# Side-chain replacements in a minibinder against an archaeal TnsA-like domain

The target is a TnsA endonuclease N-terminal domain-containing protein from a Candidatus Aenigmatarchaeota archaeon: MRLLSANTKRKKNRTVIIRRKKAKRHKELIEELYNFEYKTPFTAIGLELETEKVVYRAKEPRMGKRRPDLLFVFEETKNTEEFKPYAASHDYSFLVVEIKTTPFMLYKSDKQLKEAVLWLKKYWPEFLKNQLNGYVNGFKRLWLWPLVFYKDEIGWPCVKFPSWCSEKMLLAERKY

The starting binder is a 64-residue helical miniprotein: MYEKIDASNLSEEDKRELKRMWRKLEEVAGGGEEPSPKNEEEEDEIAELYWDFVAKVKKIRESS

Predicted starting complex, target first:
Amino acid sequence: MRLLSANTKRKKNRTVIIRRKKAKRHKELIEELYNFEYKTPFTAIGLELETEKVVYRAKEPRMGKRRPDLLFVFEETKNTEEFKPYAASHDYSFLVVEIKTTPFMLYKSDKQLKEAVLWLKKYWPEFLKNQLNGYVNGFKRLWLWPLVFYKDEIGWPCVKFPSWCSEKMLLAERKY
Amino acid sequence: MYEKIDASNLSEEDKRELKRMWRKLEEVAGGGEEPSPKNEEEEDEIAELYWDFVAKVKKIRESS
């Protein structure tokens, strides 16, 4: 019993150390992406973004019972598109990002993102009022992109879209 | 992975070390194309071994 107790304590201490390293790595990736050290998530959704087009960003925003790792909200204000006249100045896109420290079992993020997105589809007015107060006041359409960000085995930034989402989603549209 | 390491322009010593590290990861993960950890402790161990591998690759490339 005492030998088993000592081995259990040593294994528990190693587990704590490993979990601290995992949490530190995860936090570092959040900071790197939050500070635009990688533009891979934006490029993956076809945006050549300059950081000034991001009107709001948040770490661990609450979306119901879920806290995705990052949210970016950007205005689609590229004035080079013929079919993007006055309405383009009022379209906003939400980029909801889950971050993984390894490329393994990425499907787990699919479910977490789906729950957050379903909450947003039901409660986007409350979300705008409570968490985006003043950052998105007038809009014609709100779009949503969910994705997973990770680094591959040689450390390069990668993106995976959830299996349930192959294109941007319309979150809300005003008729007037 | 092993084919990717073999095809690299790394030294044979570096290739051997990277293969050794990846094999250790496969031993914990069950040896499939995708790791299938049975519990949170295995997930954490796989993650640490993976980070060790990524860090080693970075160190090798920085020293060349």
């Amino acid at each position: 019993m005492r030998l088993l107790s000592a081995n259990t304590k040593r294994k528990k201490n190693r587990t704590v150390i490993i979990r601290r390293k995992k949490a530190k790595r995860h936090k570092e990736l959040i900071e790197e992406l939050y500070n635009f050290e990688y533009k891979t998530p934006f490029t993956a959704i076809g945006l050549e973004l300059e950081t000034e087009k991001v009107v709001y960003r948040a770490k661990e925003p609450r979306m119901g019972k879920r806290r995705p790792d990052l949210l970016f909200v950007f205005e689609e204000t590229k004035n080079t598109e013929e079919f993007k006249p006055y309405a383009a100045s009022h379209d906003y896109s939400f980029l909801v990002v889950e971050i993984k420290t390894t490329p393994f079992m990425l499907y787990k993020s699919d479910k977490q993102l789906k729950e957050a997105v379903l909450w947003l589809k039901k409660y986007w007015p409350e979300f705008l009022k409570n968490q985006l107060n003043g950052y998105v006041n007038g809009f014609k359409r709100l779009w949503l992109w969910p994705l997973v960000f990770y680094k591959d085995e040689i450390g390069w930034p990668c993106v995976k879209f959830p299996s349930w989402c192959s294109e941007k989603m319309l979150l809300a549209e005003r008729k007037y | 992975m092993y084919e990717k390491i073999d095809a690299s322009n790394l030294s044979e010593e570096d290739k051997r070390e990277l293969k050794r590290m990846w094999r250790k990861l496969e031993e914990v993960a069950g040896g499939g194309e995708e790791p299938s950890p049975k519990n949170e402790e295995e997930e954490d161990e796989i993650a640490e071994l993976y980070w060790d591998f990524v860090a080693k690759v970075k160190k090798i490339r920085e020293s060349s």

The site on the target includes a helical stretch rich in lysine and arginine (Lys11 to Arg25), a loop and short helix (Thr101 to Lys108), and a strand-and-loop segment (Lys151 to Trp156). All structures and changes in binding described here come from computation, not from measurement.

Every replacement is in the binder, and each mutant is compared with the reference, meaning the best design so far. The first reference is the starting binder, which has no reliably modelled position on the target.

## Glutamate 41 to glutamine

Predicted binding is essentially unchanged. This replacement in helix 3 removes a negative charge while keeping the side chain's size. Neither version docks convincingly, so there are no contacts to compare, and the reference stays.

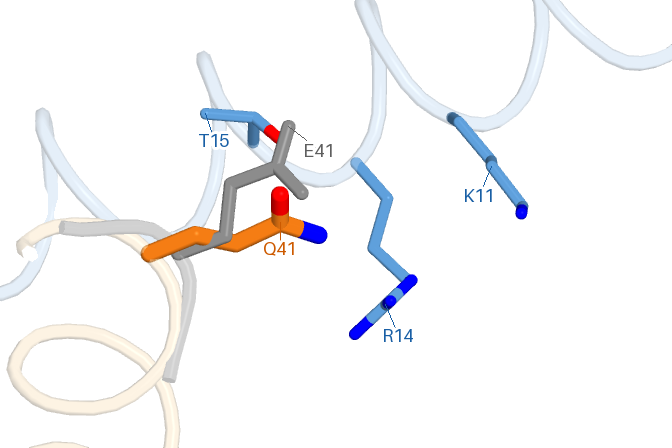
Glutamate 41 to glutamine with target Lys11, Arg14 and Thr15; in the close-ups, the old side chain is gray, the new one orange and the target's residues blue. The close-ups each come from a single predicted structure, whose polar contacts are dashed; only those that persist from model to model count as bonds in the text.

## Methionine 1 to phenylalanine, glutamate 41 to arginine, phenylalanine 53 to leucine

This mutant is expected to be a weaker binder. It adds a ring at the N-terminus, while helix 3 loses a ring and has one charge reversed. The binder's placement remains uncertain, so no contact accounts for the decline.

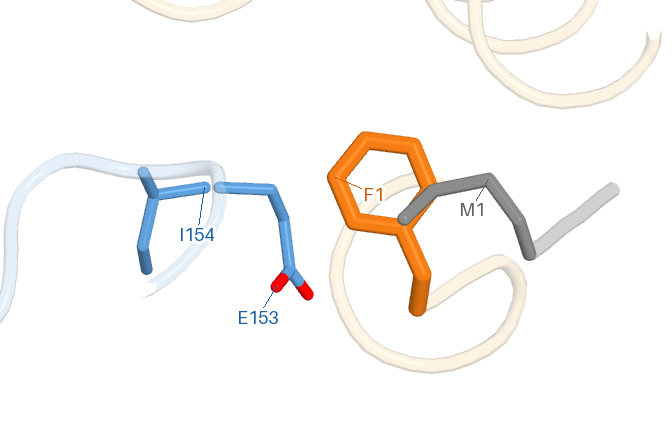
Methionine 1 to phenylalanine, shown with target Glu153 and Ile154.

## Proline 35 to leucine, glutamate 43 to lysine, tyrosine 50 to glutamate

The result is a predicted loss. Leucine frees the backbone in the loop before helix 3, and the helix itself has an acid turned into a base and an aromatic turned into an acid. Any of these could matter, and there is no dependable model of the complex to choose between them.

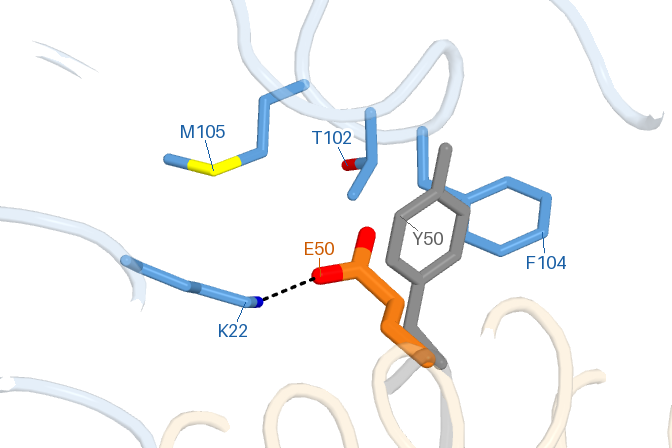
Tyrosine 50 to glutamate with target Lys22, Thr102, Phe104 and Met105, the old binder overlaid on the new pose.

## Aspartate 44 to tyrosine, glutamate 48 to tyrosine, valine 54 to asparagine

Predicted binding is reduced. Helix 3 trades two acids for bulky rings and a small hydrophobic residue for a polar one. Losing negative charge may be unhelpful against so basic a target, but the docking is too uncertain to confirm that.

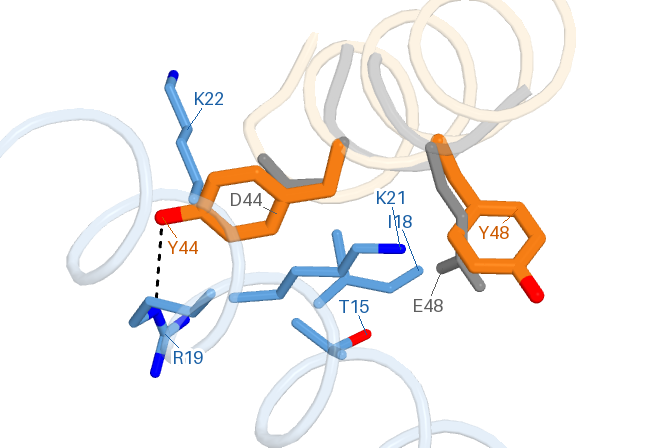
Aspartate 44 and glutamate 48 to tyrosine, with target Ile18, Arg19, Lys21 and Lys22.

## Lysine 4 to leucine, glutamate 43 to aspartate, tryptophan 51 to leucine

By the score, this combination is inferior to the reference. Helix 1 loses a positive charge, and helix 3 gets a shorter acid and gives up a large aromatic surface. The binder still finds no definite position, leaving the cause open.

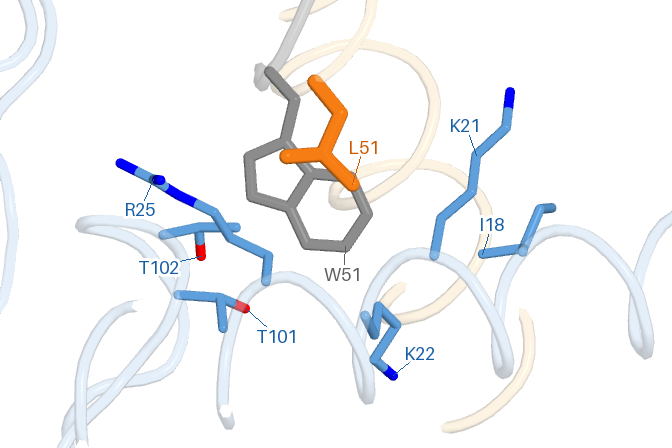
Tryptophan 51 to leucine, with target Lys21, Lys22, Arg25, Thr101 and Thr102.

## Alanine 47 to isoleucine

The mutant is expected to bind about as well as the reference. Extra hydrophobic bulk at this point in helix 3 does not produce a credible docked arrangement, and the replacement is not kept.

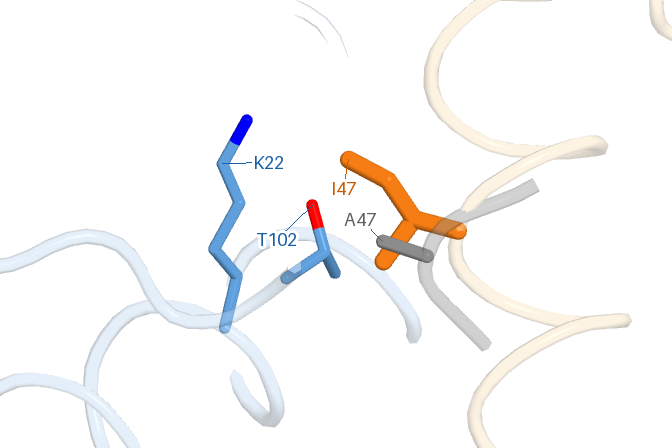
Alanine 47 to isoleucine, with target Lys22 and Thr102.

## Alanine 7 to serine, glycine 30 to proline, aspartate 44 to lysine, tryptophan 51 to glutamate

Together these are predicted to destabilize the complex. They add a hydroxyl to helix 1, restrict the loop after helix 2, and put a reversed charge and an acid in place of an aromatic in helix 3. With no trustworthy interface before or after, their effects cannot be separated.

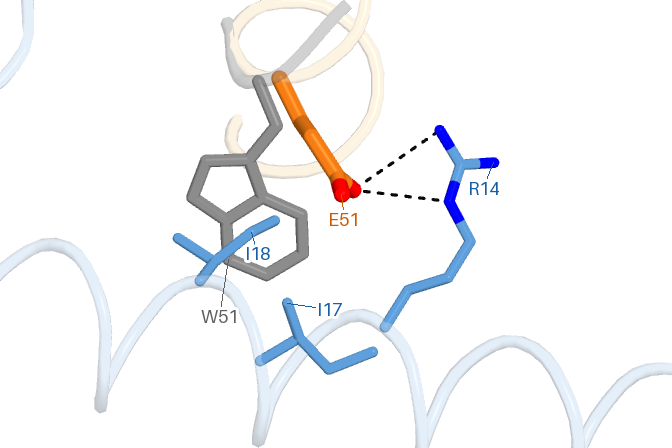
Tryptophan 51 to glutamate with target Arg14, Ile17 and Ile18, the old binder overlaid on the new pose.

## Proline 35 to leucine, proline 37 to methionine, glutamate 40 to glutamine, tryptophan 51 to glutamine

A weaker binder is expected. Removing both prolines probably loosens the loop, while helix 3 loses a charge and an indole ring. The docking remains unresolved. Every mutant lacking an aromatic at 51 has so far fared worse, though always with other replacements present.

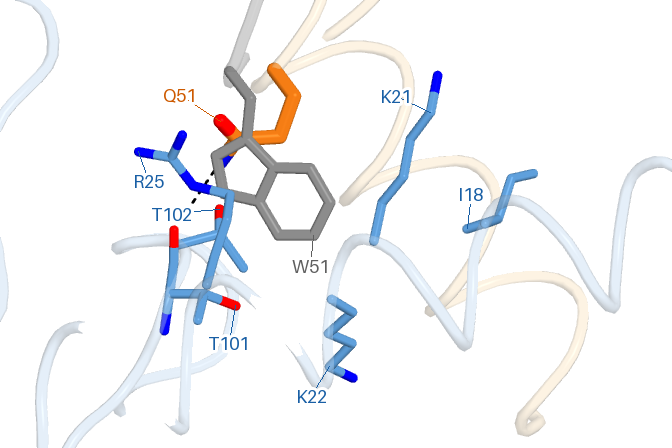
Tryptophan 51 to glutamine, with target Ile18, Lys21, Lys22 and Arg25.

## Glutamate 41 to arginine

There is no appreciable predicted gain or loss. Arg41, in helix 3, makes no lasting contact with the target. As with glutamine, the charge here seems to matter little in the starting binder, which remains the reference.

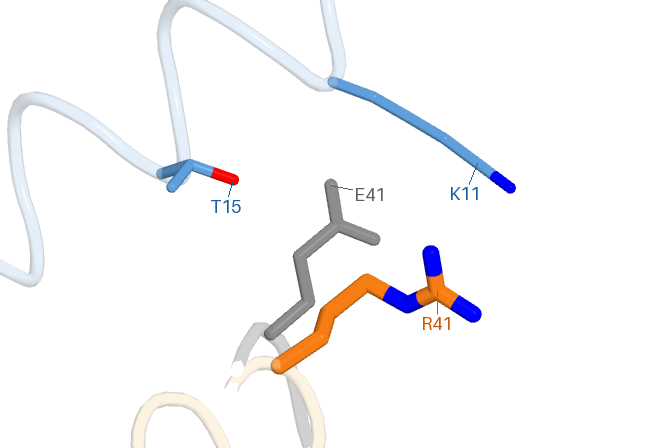
Glutamate 41 to arginine, with target Lys11 and Thr15.

## Leucine 25 to isoleucine, glutamate 34 to phenylalanine, serine 36 to threonine, tyrosine 50 to tryptophan

Predicted binding is improved, and the binder now takes up a defined position. Ile25 in helix 2 rests against target Phe104. In the loop, Phe34 covers target Pro103 and Phe104, and Thr36 meets target Tyr107. Trp50 in helix 3 spans two target segments, touching Thr102, Pro103 and Phe104 in one and Asp152 and Glu153 in the other.

The likely explanation is burial of the nonpolar patch around target Phe104 from several sides, although this mutant cannot apportion the credit. All four replacements enter the new reference.

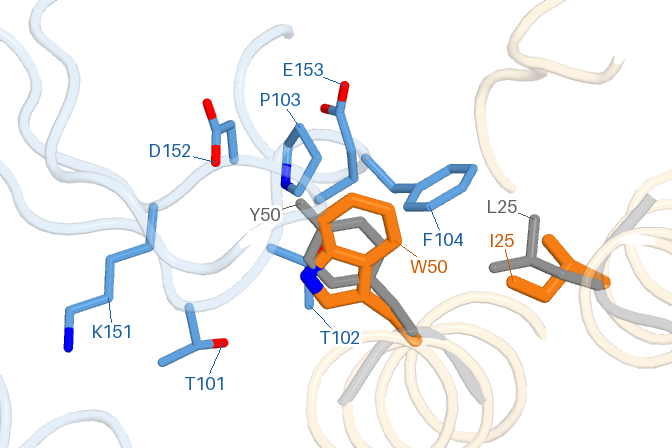
Tyrosine 50 to tryptophan and leucine 25 to isoleucine, with target Thr102, Pro103, Phe104, Asp152 and Glu153.

## Tryptophan 51 to phenylalanine

This replacement is predicted to stabilize the complex. Trp51 in helix 3 lies against target Lys21, Lys22, Arg25, Thr101 and Thr102, and hydrogen bonds to the Thr101 backbone. Phe51 keeps the same neighbors without that bond, and binder Phe53 gains contact with target Glu153.

Lysine and arginine have long hydrocarbon stems that suit an aromatic partner. The smaller ring may fit among them more comfortably, outweighing the lost hydrogen bond. Phe51 is carried forward.

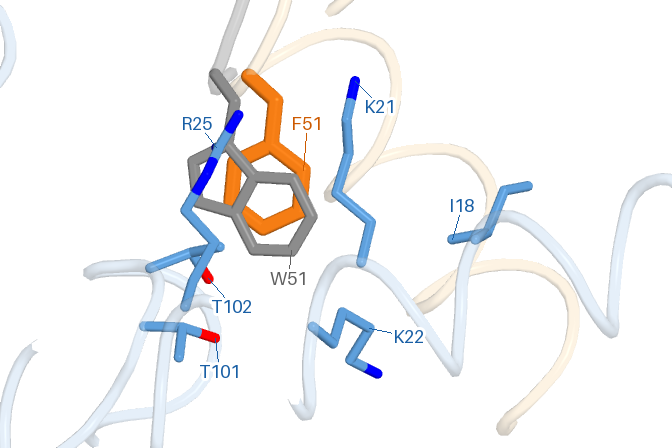
Tryptophan 51 to phenylalanine, with target Lys21, Lys22, Arg25, Thr101 and Thr102.

## Phenylalanine 34 to lysine, proline 37 to leucine, glutamate 41 to glutamine, phenylalanine 53 to tryptophan

The mutant is inferior by the score. In the loop, Lys34 gives up the ring's contacts with target Pro103 and Phe104, and residue 37 shifts from target Tyr107 to Met105. In helix 3, Gln41 loses glutamate's salt bridge to target Lys11, while Trp53 exchanges packing against target Glu153 for a hydrogen bond to its backbone.

The effects spread: binder Trp22 leaves target Phe104, Thr36 leaves target Tyr107, and Glu43 loses its salt bridge to target Lys22. New contacts from binder Ala29 to target Phe104 and binder Pro35 to target Tyr107 apparently do not compensate. The reference stays.

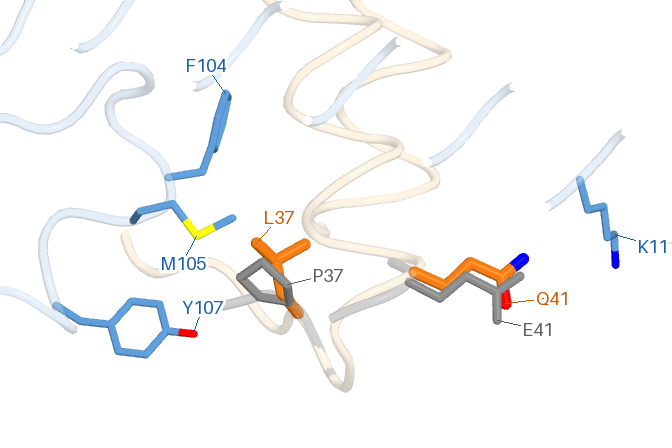
Proline 37 to leucine and glutamate 41 to glutamine, with target Lys11, Phe104, Met105 and Tyr107.

## Tryptophan 22 to lysine

Here the predicted loss is large. Binder Trp22, in helix 2, packs against target Phe104, and with lysine in its place the complex can no longer be modelled reliably. A flexible, charged side chain is probably a poor cover for that ring, and the tryptophan may also support the binder's own fold.

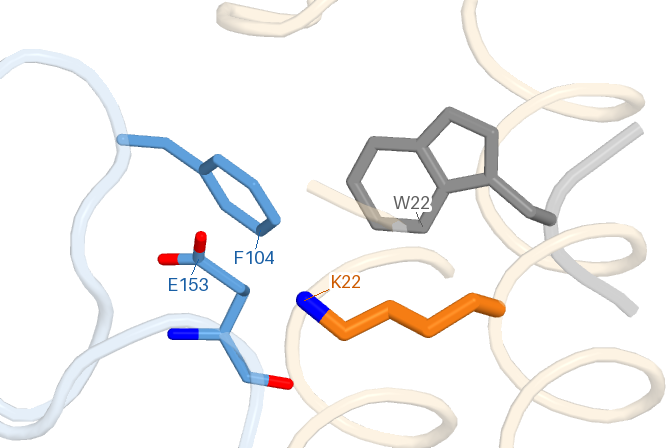
Tryptophan 22 to lysine, with target Phe104 and Glu153.

## Glutamate 45 to glutamine, tryptophan 50 to leucine, valine 57 to lysine

A much weaker binder is expected from these helix 3 replacements, and the defined docking disappears. Glu45 has no persistent target partner in the reference, but Trp50 bridges two target segments and Val57 touches target Ile154. Shrinking the bridge and placing a charge beside isoleucine are both plausible causes.

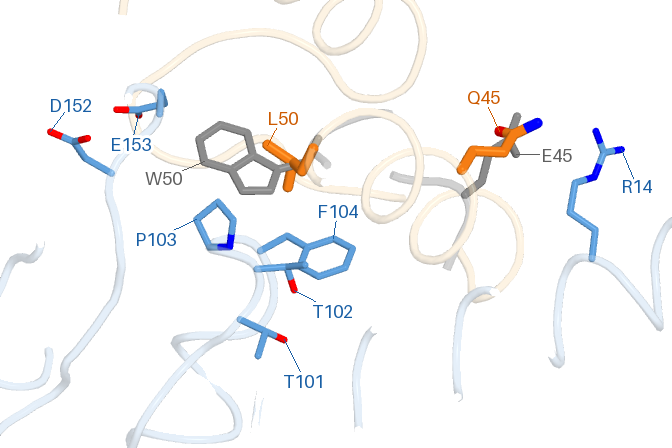
Tryptophan 50 to leucine and glutamate 45 to glutamine, with target Arg14, Pro103, Phe104, Asp152 and Glu153.

## Tryptophan 50 to tyrosine

Predicted binding is sharply reduced by this return to the starting residue in helix 3. Tyr50 still touches target Thr102, Pro103, Phe104 and Glu153, and even adds a hydrogen bond to the Glu153 backbone, but it loses contact with target Asp152.

Since nothing else is replaced, this mutant isolates the value of Trp50. The broad indole probably fills the space between the target segments in a way that a smaller ring cannot, even with an extra hydrogen bond.

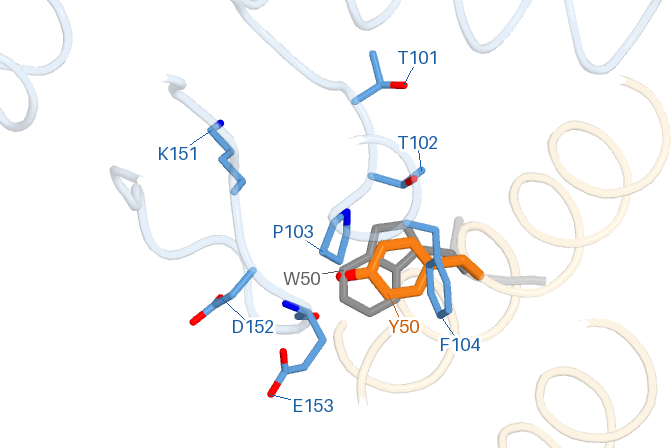
Tryptophan 50 to tyrosine, with target Thr102, Pro103, Phe104, Asp152 and Glu153.

## Glycine 31 to proline, valine 54 to threonine, serine 64 to glutamine

This mutant is superior by the score and becomes the reference, with all three replacements kept. Neither loop residue 31 nor C-terminal residue 64 holds onto the target, before or after. Thr54 in helix 3 meets target Glu153 as valine does, while binder Phe53 loses its contact there.

The contacts offer no clear explanation. Proline might stiffen the glycine-rich loop, and threonine's hydroxyl might suit an acidic neighbor, but neither idea is tested alone.

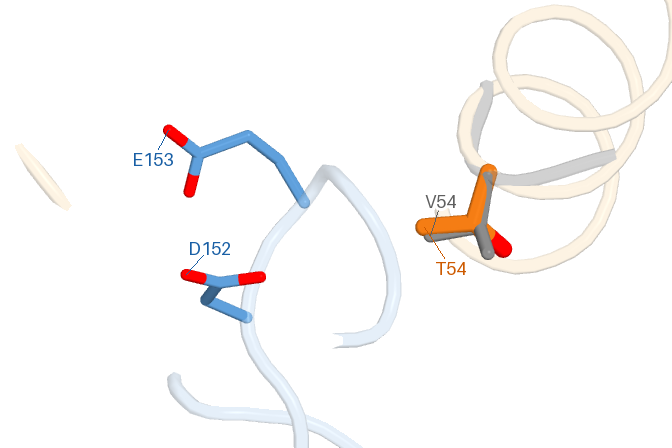
Valine 54 to threonine, with target Asp152 and Glu153.

## Proline 37 to isoleucine, alanine 47 to leucine, tryptophan 50 to glutamine

The complex is predicted to be greatly destabilized, and the binder's placement becomes uncertain again. In the reference, loop residue Pro37 sits against target Phe104 and Tyr107, and Ala47 in helix 3 against target Lys22. Bulkier residues could crowd these spots. Given the tyrosine result, however, losing Trp50 may be enough to explain the drop.

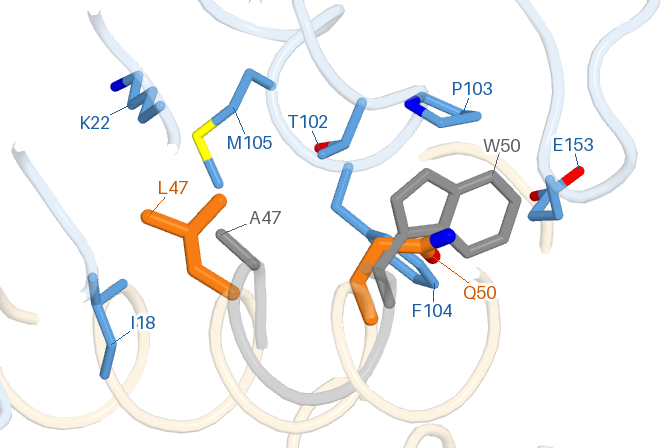
Tryptophan 50 to glutamine and alanine 47 to leucine, with target Lys22, Thr102, Pro103, Phe104 and Glu153.

## Lysine 56 to arginine

Predicted binding stays about level. Neither side chain at this helix 3 position engages the target, and the positive charge is conserved, so little effect is unsurprising. The reference keeps Lys56.

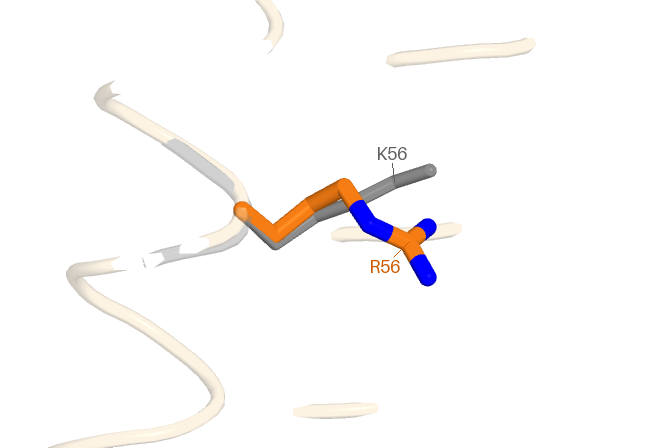
Lysine 56 to arginine, with no target residue near enough to be drawn.

## Phenylalanine 34 to isoleucine, glutamate 40 to tyrosine, valine 57 to leucine

The outcome is a large predicted loss, although most contacts survive. Ile34 in the loop still meets target Pro103 and Phe104. In helix 3, Tyr40 only grazes target Arg19, as glutamate does, and also brushes Lys108, while Leu57 reaches target Glu153 as well as Ile154. Binder Glu43 gains a hydrogen bond to target Tyr107 and binder Phe53 regains target Glu153, but Phe51 loses target Thr101.

These shifts do not explain so steep a fall. Isoleucine may cover the nonpolar patch less well than a flat ring, or losing an acid near basic residues may be costly. None of the three is kept.

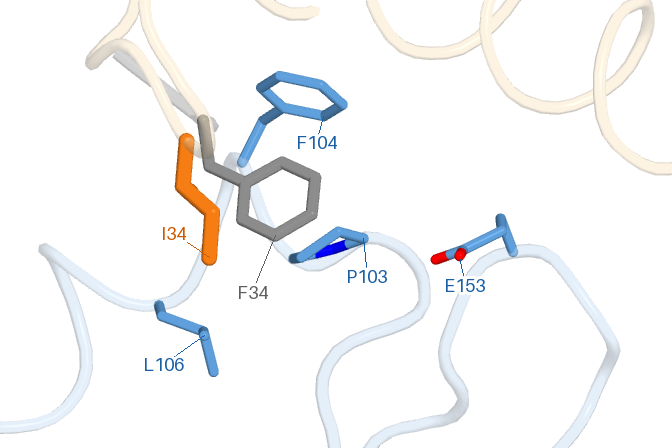
Phenylalanine 34 to isoleucine, with target Pro103, Phe104, Leu106 and Glu153.

## The resulting design and what the target favors

The best design overall carries Ile25, Pro31, Phe34, Thr36, Trp50, Phe51, Thr54 and Gln64. It has a confidently modelled interface and is expected to be a far stronger binder than the starting sequence: MYEKIDASNLSEEDKRELKRMWRKIEEVAGPGEFPTPKNEEEEDEIAELWFDFTAKVKKIRESQ

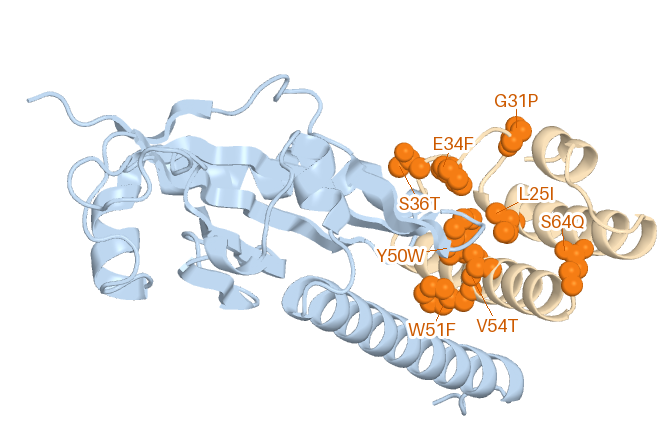
The whole final complex, with the target pale blue, the binder pale orange and the side chains that differ from the start as orange spheres.

The predictions favor a nonpolar enclosure around target Pro103 and Phe104, supplied by binder Trp22, Ile25, Phe34, Pro35, Pro37, Ile46 and Trp50. Single replacements give the clearest guidance: tryptophan over lysine at 22, tryptophan over tyrosine at 50, where the side chain reaches across to target Asp152 and Glu153, and phenylalanine over tryptophan at 51, against target Lys21, Lys22 and Arg25.

Around that core, the model pairs opposite charges. Binder Glu41 meets target Lys11, Glu43 meets target Lys22 and Lys108, and Asp44 meets target Arg19 and Lys22, while binder Lys4 pairs with target Glu153. Compact binder residues complete the surface: Thr36 at target Tyr107, Ala47 at target Lys22, Thr54 at target Glu153 and Val57 at target Ile154. None of these is tested alone in a well-docked design, so they are less certain requirements.

The predictions argue against shrinking Trp50 or putting a charge in place of Trp22 and, more tentatively, against removing the ring at 34 or the loop prolines at 35 and 37. At positions 50 and 51, they favor a ring of the right size over an extra hydrogen bond.